# Side-chain changes in a nanobody against a Flavobacterium DUF4325 protein

A phenylalanine offers its aromatic ring on a helical face of the target, a DUF4325 domain-containing protein from Flavobacterium. The site combines this nonpolar surface with acidic residues and several tyrosines, and the binder is a 125-residue nanobody. All structures and binding effects described here come from computation, not measurement.

Target sequence: MKTQTKILLSSIVSNTETNSEGVKLFCVITKAIRNEESILLEIDSNMTLSSSFLNSSLGEVIDNYNLGILKTYLKVQTTKTQFERINTYLNKYNNAYHS

Starting nanobody: QVQLVESGGGSVQAGGSLRLSCAASGSIDSLQFFGWFRQAPGKEREGVAALIRAAERTYYANSVKGRFTVSLDNAKNTVYLQMNSLKPEDTALYYCAAALGSGRRWDRPVPDAYWGQGTQVTVSA

Co-folded model of the target and the binder:
Amino acid sequence: MKTQTKILLSSIVSNTETNSEGVKLFCVITKAIRNEESILLEIDSNMTLSSSFLNSSLGEVIDNYNLGILKTYLKVQTTKTQFERINTYLNKYNNAYHS
Amino acid sequence: QVQLVESGGGSVQAGGSLRLSCAASGSIDSLQFFGWFRQAPGKEREGVAALIRAAERTYYANSVKGRFTVSLDNAKNTVYLQMNSLKPEDTALYYCAAALGSGRRWDRPVPDAYWGQGTQVTVSA
């Protein structure tokens, strides 16, 4: 069984605005994938995830792996509204670039 | 600020080997993409090999698969390209590139990638 590690996004990044900060999350996710460990990422409700941040984090994982692998190793804990925004982003990103 | 300096180029006979080095200076901790590109006279620049650091994934052009190996020494901040079984068609100016990520295509680096000045590889028949 894969272990699941709970991680606070605020413990990984200083902000959710830039591609440089998004790369930090990318590194955490790819480490989890390599180690076959699932992560539960807690995102504070007041964090706004910019497109630059998402592209350099979740988008980069899709580019180097695929959406299925991303969803297998990354689970997100946040508000319903923010969760739906993230899912919409992932589907749009994947459909636009990986159909 | 990141600077890339290639070395290890030279002349070699077909079937020979060369190892290119790309030493990076400055802060590269956030950079995940490291790639090798080449340009022969009269041809467009093409991707040769690339490495995504955190993902530990590598990419190769079909023309070099099985002959070339890209690697990264994190302690030395140096990217290598081991080139074996060299052919005259491998003759080109070889460039190192580095960036935050690969973007959607490893062989088309993002516009803000850092580039070295290149090192010449010449393979004689």
């Amino acid at each position: 069984m894969k272990t699941q590690t709970k991680i606070l996004l605020s413990s990984i990044v200083s902000n959710t605005e830039t591609n440089s900060e998004g790369v930090k999350l990318f590194c955490v996710i790819t480490k989890a994938i390599r180690n076959e460990e699932s992560i539960l990422l807690e995102i504070d409700s007041n964090m706004t995830l910019s497109s630059s941040f998402l592209n350099s984090s979740l988008g980069e994982v899709i580019d180097n792996y695929n959406l299925g692998i991303l969803k297998t190793y990354l689970k997100v804990q946040t508000t319903k509204t923010q969760f739906e925004r993230i899912n919409t982003y992932l589907n749009k990103y994947n459909n636009a670039y990986h159909s | 600020q990141v600077q890339l300096v290639e070395s290890g180029g030279g002349s070699v006979q077909a079937g020979g080997s060369l190892r290119l080095s790309c030493a990076a200076s400055g802060s590269i901790d956030s950079l995940q993409f490291f790639g090798w590109f080449r340009q022969a006279p009269g041809k467009e620049r093409e991707g040769v090999a690339a490495l995504i650091r955190a993902a530990e994934r590598t990419y190769y052009a079909n023309s070099v698969k099985g002959r070339f190996t890209v690697s990264l020494d994190n302690a030395k901040n140096t990217v290598y390209l081991q080139m074996n079984s060299l052919k005259p068609e491998d003759t080109a100016l070889y460039y190192c590139a580095a960036a935050l990520g690969s973007g959607r295509r490893w062989d088309r680096p993002v516009p803000d990638a850092y580039w070295g000045q290149g090192t010449q590889v010449t393979v004689s028949a």

Numbering is sequential along each chain and follows no antibody scheme. At the start, binder Gln32 in CDR1 and Ile52 in CDR2 rest against that phenylalanine, target Phe26. CDR2 also meets target Arg34, Asn64 and Tyr65, while CDR3 reaches Val23, Glu60 and Tyr97. Each mutant is made from, and compared with, the best design so far, called the parent.

## Q32I/L100I/G103H

Given Q32I/L100I/G103H, the nanobody is predicted to bind far worse. In the parent, Gln32 lies against target Phe26 and Cys27, Leu100 meets target Val23, and Gly103 grazes target Glu60 and Asp63. The mutant has no reliable placement. Beta-branching or the loss of a flexible glycine could disturb the loops, but these effects cannot be separated.

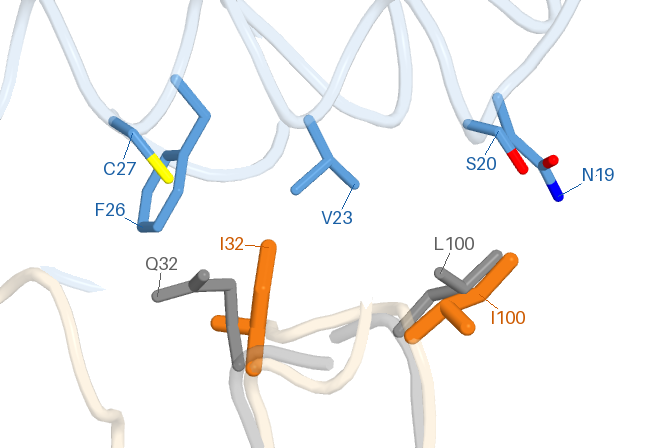
L100I and Q32I are overlaid on the parent's pose near target Val23, Phe26 and Cys27, with old side chains gray, new ones orange and target residues blue. Throughout, dashed lines are the polar contacts of just the one model drawn; the text goes by what most predictions agree on, which may be fewer bonds.

## I52L

In the model, I52L makes the binder less sticky toward the target. Ile52 of CDR2 contacts target Phe26, whereas the leucine mutant finds no well-defined pose. The two side chains match in size and are both nonpolar, which suggests that the position of the branch matters beside this ring.

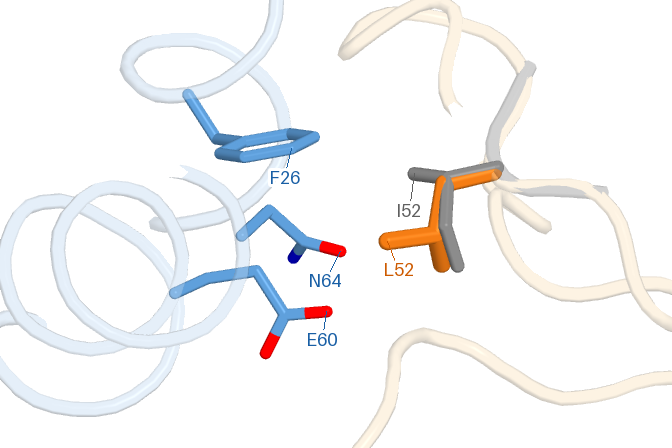
I52L is overlaid on the parent's pose beside target Phe26, Glu60 and Asn64.

## Q32F/R57W/R104F

For Q32F/R57W/R104F, we expect binding far weaker than the parent's. Aromatic rings replace Gln32 beside target Phe26, Arg57 where it hydrogen-bonds to the target Asn64 backbone, and Arg104 against target Tyr97. The resulting complex is uncertain. Added bulk and the loss of positive charge near acidic target residues are both plausible causes.

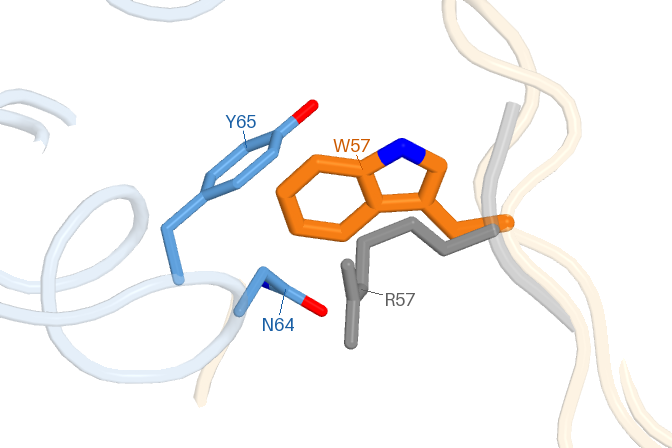
R57W is superimposed on the parent's pose with target Asn64 and Tyr65.

## S30T/Y59S/S102R

S30T/Y59S/S102R is predicted to be affinity-enhancing, and it becomes the parent. In CDR3, Arg102 keeps the backbone hydrogen bond to target Glu60 and gives up serine's side-chain bond. Its longer, positive side chain instead lies along target Asp63 and bonds to that residue's backbone.

Ser59 loses tyrosine's hydrogen bond to target Asn64, and binder position 30 still only brushes target Val23. Elsewhere, Ala54 gains contact with target Thr30, and Leu100 with target Asn19. The arginine is a plausible contributor, but its effect is not isolated.

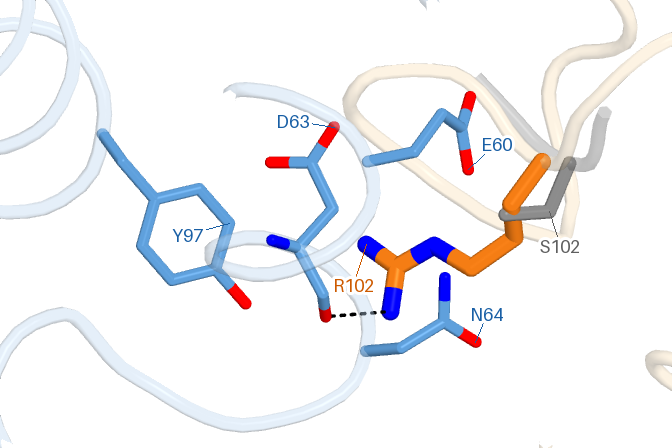
S102R is shown with target Glu60, Asp63, Asn64 and Tyr97.

## A54T/G101A/R104M

A54T/G101A/R104M amounts to a large downgrade in predicted binding. The parent's Arg104 forms a salt bridge with target Asp63 and hydrogen-bonds to target Tyr93, interactions that methionine cannot reproduce. Threonine also adds a branch where Ala54 meets target Cys27 and Thr30, and alanine replaces Gly101 near target Glu60. No dependable pose emerges, and any of the changes may share the blame.

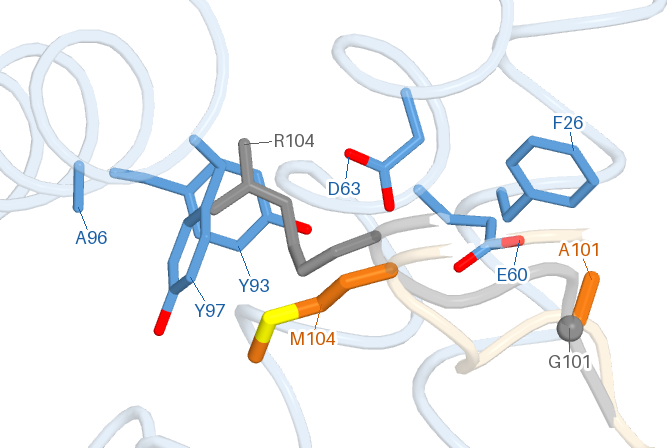
R104M and G101A appear with target Glu60, Asp63, Tyr93 and Tyr97.

## I52L/A55R/G103Y

If the binder carries I52L/A55R/G103Y, it is expected to bind far worse. In the parent, Ile52 touches target Phe26 and Asn64, Ala55 sits against target Tyr65, and the Gly103 backbone bonds to target Glu60. The mutant's placement is unresolved. I52L is already unfavorable alone, and large side chains at 55 and 103 may add crowding.

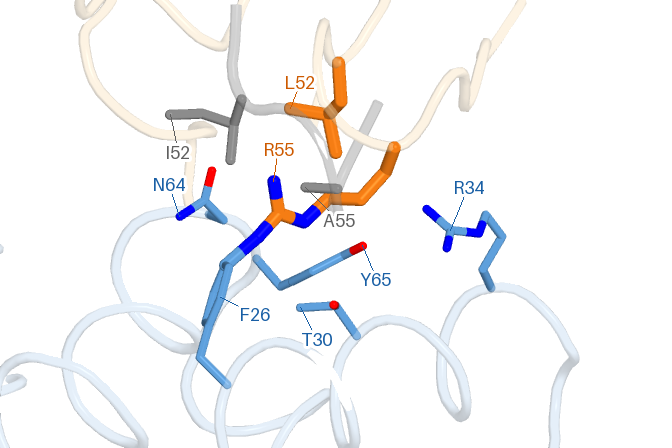
A55R and I52L are drawn with target Phe26, Thr30, Asn64 and Tyr65.

## T30L/L100M/R102Y

As modelled, T30L/L100M/R102Y leaves the binder much less sticky, with no settled pose. Binder Thr30 is peripheral, but Leu100 nestles against target Asn19, Ser20 and Val23, and Arg102 engages target Asp63. Tyrosine removes a positive charge beside that acid, and flexible methionine may fit less snugly than leucine.

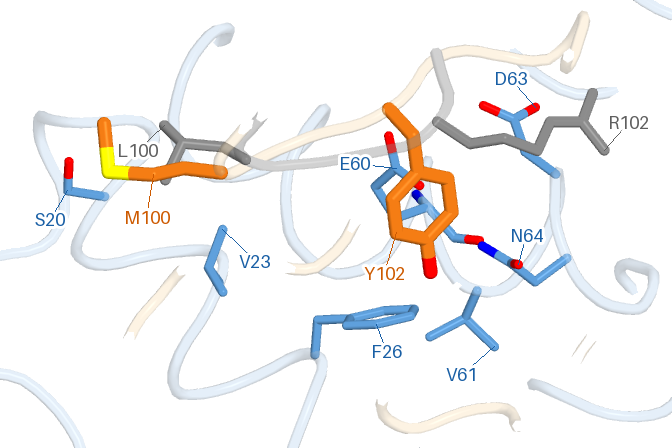
R102Y and L100M are overlaid on the parent's pose near target Ser20, Val23, Glu60 and Asp63.

## T30Y/L100M/G103E

For T30Y/L100M/G103E, computed binding is far weaker than the parent's, and the new contacts cannot be assigned. Binder Thr30 has little contact to lose, whereas Leu100 is again replaced at its patch around target Val23. Glutamate at 103 puts a negative charge where the loop bonds to target Glu60, so repulsion is a reasonable suspect.

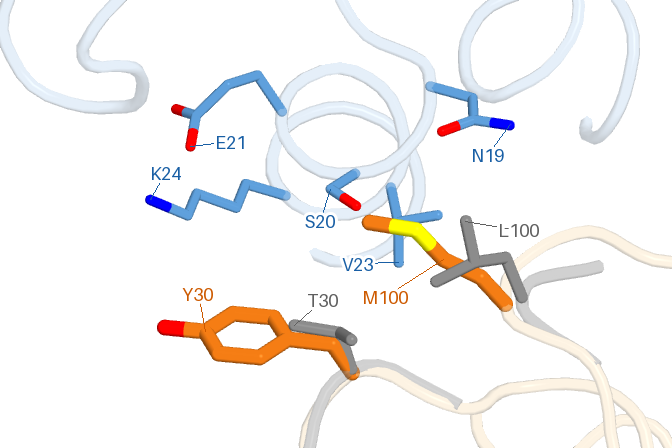
L100M and T30Y are superimposed on the parent's pose beside target Asn19, Ser20, Val23 and Lys24.

## G101K

G101K is predicted to be strongly affinity-enhancing and is carried forward. Gly101 in CDR3 only skims target Glu60, whereas lysine rests against both Ser56 and Glu60. Its long chain probably fills unused space, and its charge suits the acidic surroundings, although no salt bridge is seen. The gain comes despite binder Gln32 losing contact with target Phe26.

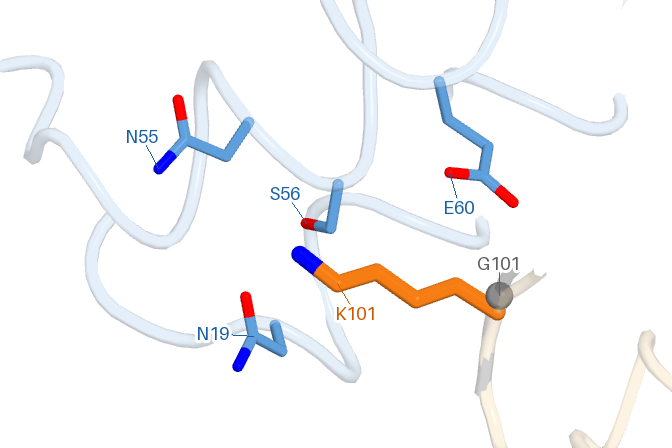
G101K is shown with target Asn19, Asn55, Ser56 and Glu60.

## R57L/R102K/G103D

R57L/R102K/G103D represents a large downgrade in modelled binding. Leu57 lies against target Asn64 and Tyr65 but cannot make arginine's hydrogen bond to the Asn64 backbone. Lys102 preserves the parent's contacts with target Glu60, Asp63 and Asn64. Asp103 loses the backbone bond to target Glu60 and has no stable contact, perhaps because the acids repel. The lost bonds point toward positions 57 and 103 without distinguishing between them.

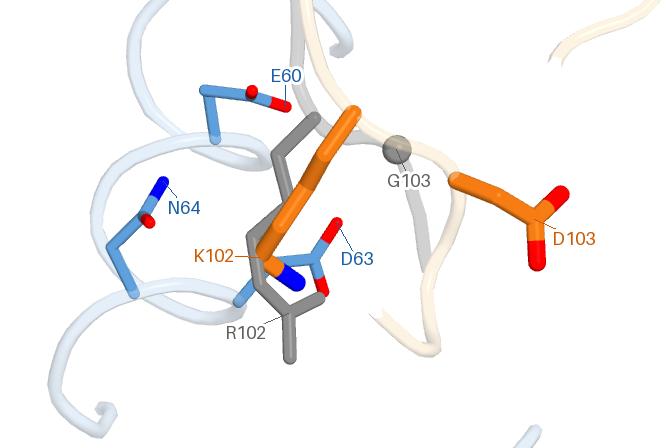
R102K and G103D appear beside target Glu60, Asp63 and Asn64.

## A54S/R57K/S59Y

Given A54S/R57K/S59Y, the nanobody is predicted to bind better, and this CDR2 mutant becomes the parent. Ser54 keeps alanine's contact with target Cys27 and its backbone bond to target Arg34, while the small hydroxyl adds a hydrogen bond to target Thr30. Lys57 retains the bond to the target Asn64 backbone and lies against Asn64 and Tyr65. Restored Tyr59 again reaches far enough to hydrogen-bond to target Asn64.

Binder Ile52 and Arg102 both lose their packing against Asn64. The added hydrogen bonds may outweigh this, though no single change can be credited.

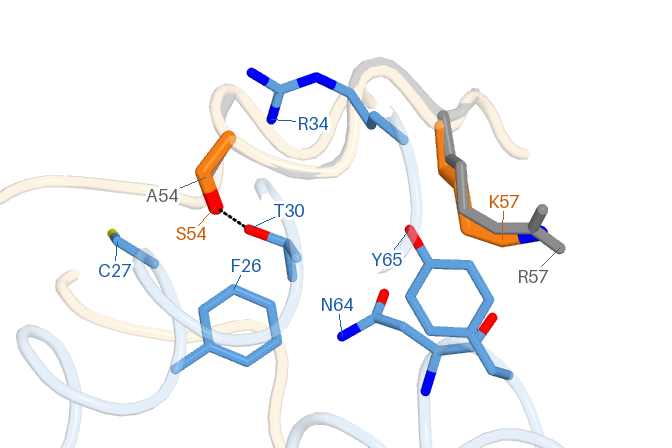
A54S and R57K are drawn with target Cys27, Thr30, Arg34, Asn64 and Tyr65.

## R102D

In the model, R102D alone makes the binder far less sticky. Arg102 bonds through its backbone to target Glu60 and through its side chain to the target Asp63 backbone. With aspartate, no convincing pose remains. A short, negative side chain probably both lacks the reach and is repelled by these acids.

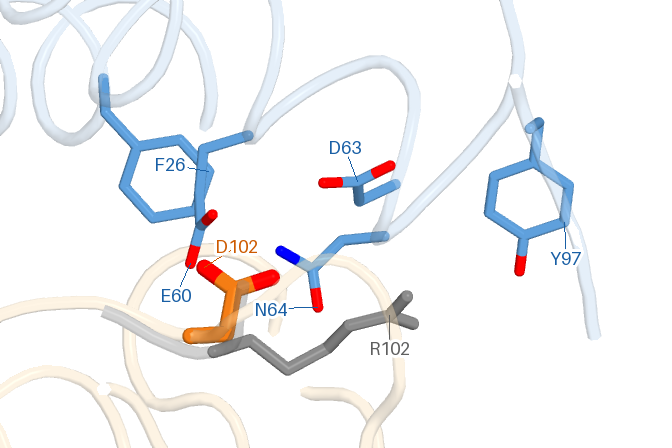
R102D is overlaid on the parent's pose near target Glu60, Asp63 and Asn64.

## K57L/L100K/R104F

For K57L/L100K/R104F, we expect much weaker binding than the parent's. Leucine cannot make the Lys57 bond to target Asn64, and lysine brings a charge to where Leu100 meets target Val23. Phenylalanine cannot supply the polar links from Arg104 to target Asp63 and Tyr93. The mutant cannot be placed reliably, so the cost of each change is unknown.

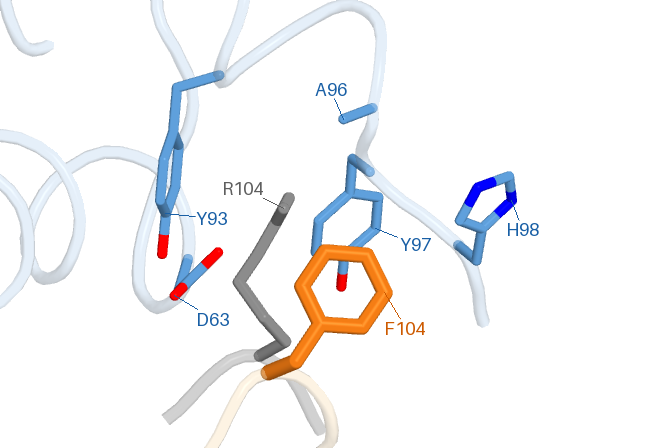
R104F is superimposed on the parent's pose with target Asp63, Tyr93 and Tyr97.

## A55Q

A55Q is computed to be strongly affinity-reducing. The methyl group of Ala55 in CDR2 tucks against target Thr30 and Tyr65, and the glutamine mutant has no clear bound arrangement. This spot probably lacks room for a long polar side chain, a reading consistent with the earlier mutant containing A55R.

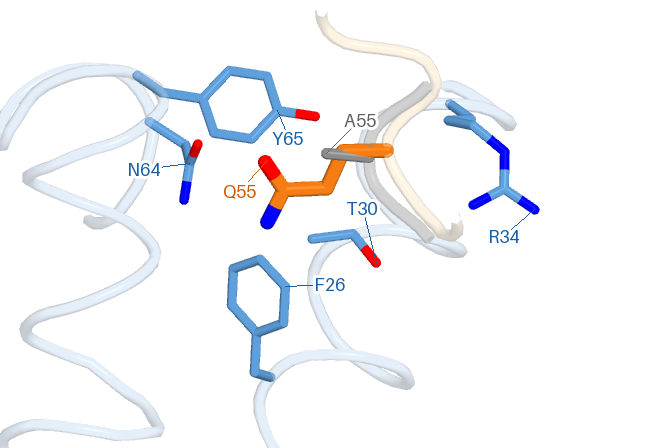
A55Q is overlaid on the parent's pose beside target Thr30, Arg34 and Tyr65.

## T30Y

T30Y is best regarded as neutral for predicted binding, and the parent is retained. Like threonine, tyrosine at this CDR1 position makes only glancing contact with target Val23. Binder Gln32 regains contact with target Phe26, and Ile52 with target Asn64, without an evident benefit. This tolerance suggests that the earlier loss with T30Y/L100M/G103E comes from its CDR3 changes, although the parent differs.

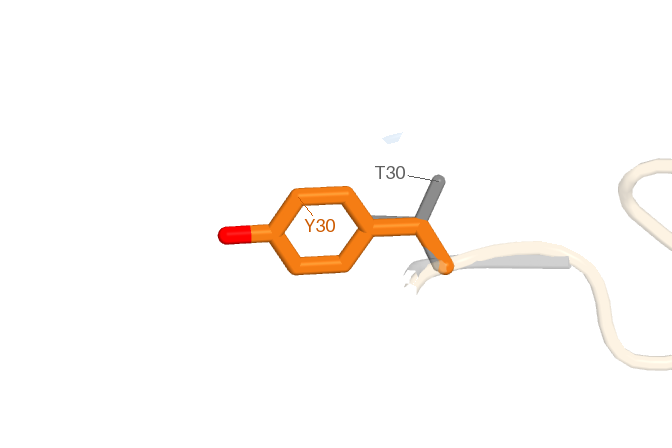
T30Y is shown with no target residue near enough to be drawn.

## G103R

If the binder carries G103R, it is expected to bind far worse. The Gly103 backbone bond to target Glu60 disappears, and arginine finds no lasting contact. Lys57 and Arg104 also lose their bonds to the backbones of target Asn64 and Tyr93, respectively. Positive charge is thus not sufficient near the acidic patch. Every mutant replacing Gly103 fares poorly, whatever the charge, which suggests that the loop needs glycine's small size or backbone freedom.

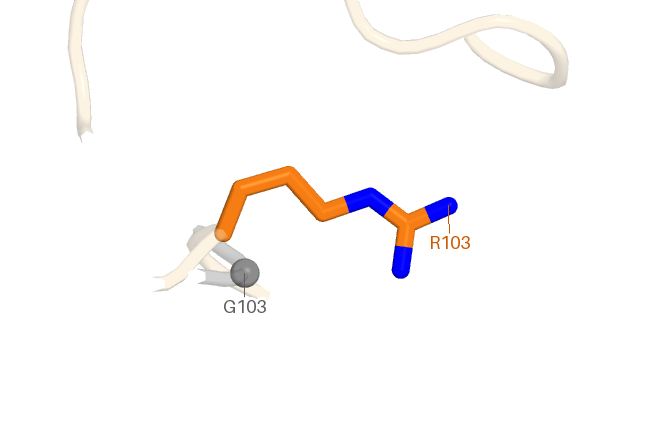
G103R is shown with the parent laid onto the mutant's pose and no target residue within drawing distance.

## The resulting design and the target's preferences

The best design overall carries S30T/A54S/R57K/G101K/S102R, with position 59 returned to its original tyrosine. It is predicted to bind far better than the starting nanobody, and its interface is modelled with confidence.

Final nanobody: QVQLVESGGGSVQAGGSLRLSCAASGSIDTLQFFGWFRQAPGKEREGVAALIRSAEKTYYANSVKGRFTVSLDNAKNTVYLQMNSLKPEDTALYYCAAALKRGRRWDRPVPDAYWGQGTQVTVSA

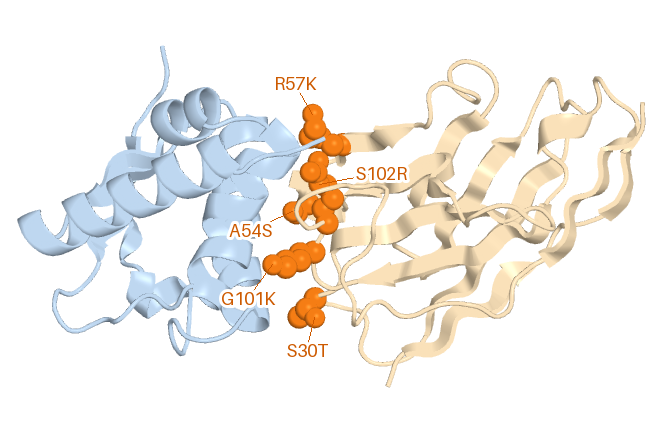
The whole final complex shows the target in pale blue and the binder in pale orange, with side chains that differ from the start as orange spheres.

The predictions favor an interface carried by CDR2 and CDR3. In CDR3, they favor long, positive side chains at 101, 102 and 104, facing target Glu60 and Asp63, with Arg104 also reaching Tyr93 and Tyr97. Glycine is preferred at 103, where the backbone makes the contact, and leucine at 100 against target Asn19, Ser20 and Val23. The evidence for 100 and 104 comes only from combined changes.

In CDR2, they favor isoleucine at 52 against target Phe26 and a small alanine at 55 against target Thr30 and Tyr65. The preferred combination also has a small hydroxyl at 54 for target Thr30, with hydrogen-bonding Lys57 and Tyr59 for target Asn64. Binder Glu56 forms a salt bridge with target Arg34 but is never varied. In CDR1, Gln32 adds contact with target Val23 and Cys27, while position 30 appears tolerant.

The predictions argue against acidic side chains at 102 or 103, added bulk at 55 or 103, and even the conservative exchange of isoleucine for leucine at 52. With less certainty, they also disfavor nonpolar replacements for the hydrogen-bonding side chains at 57 and 104.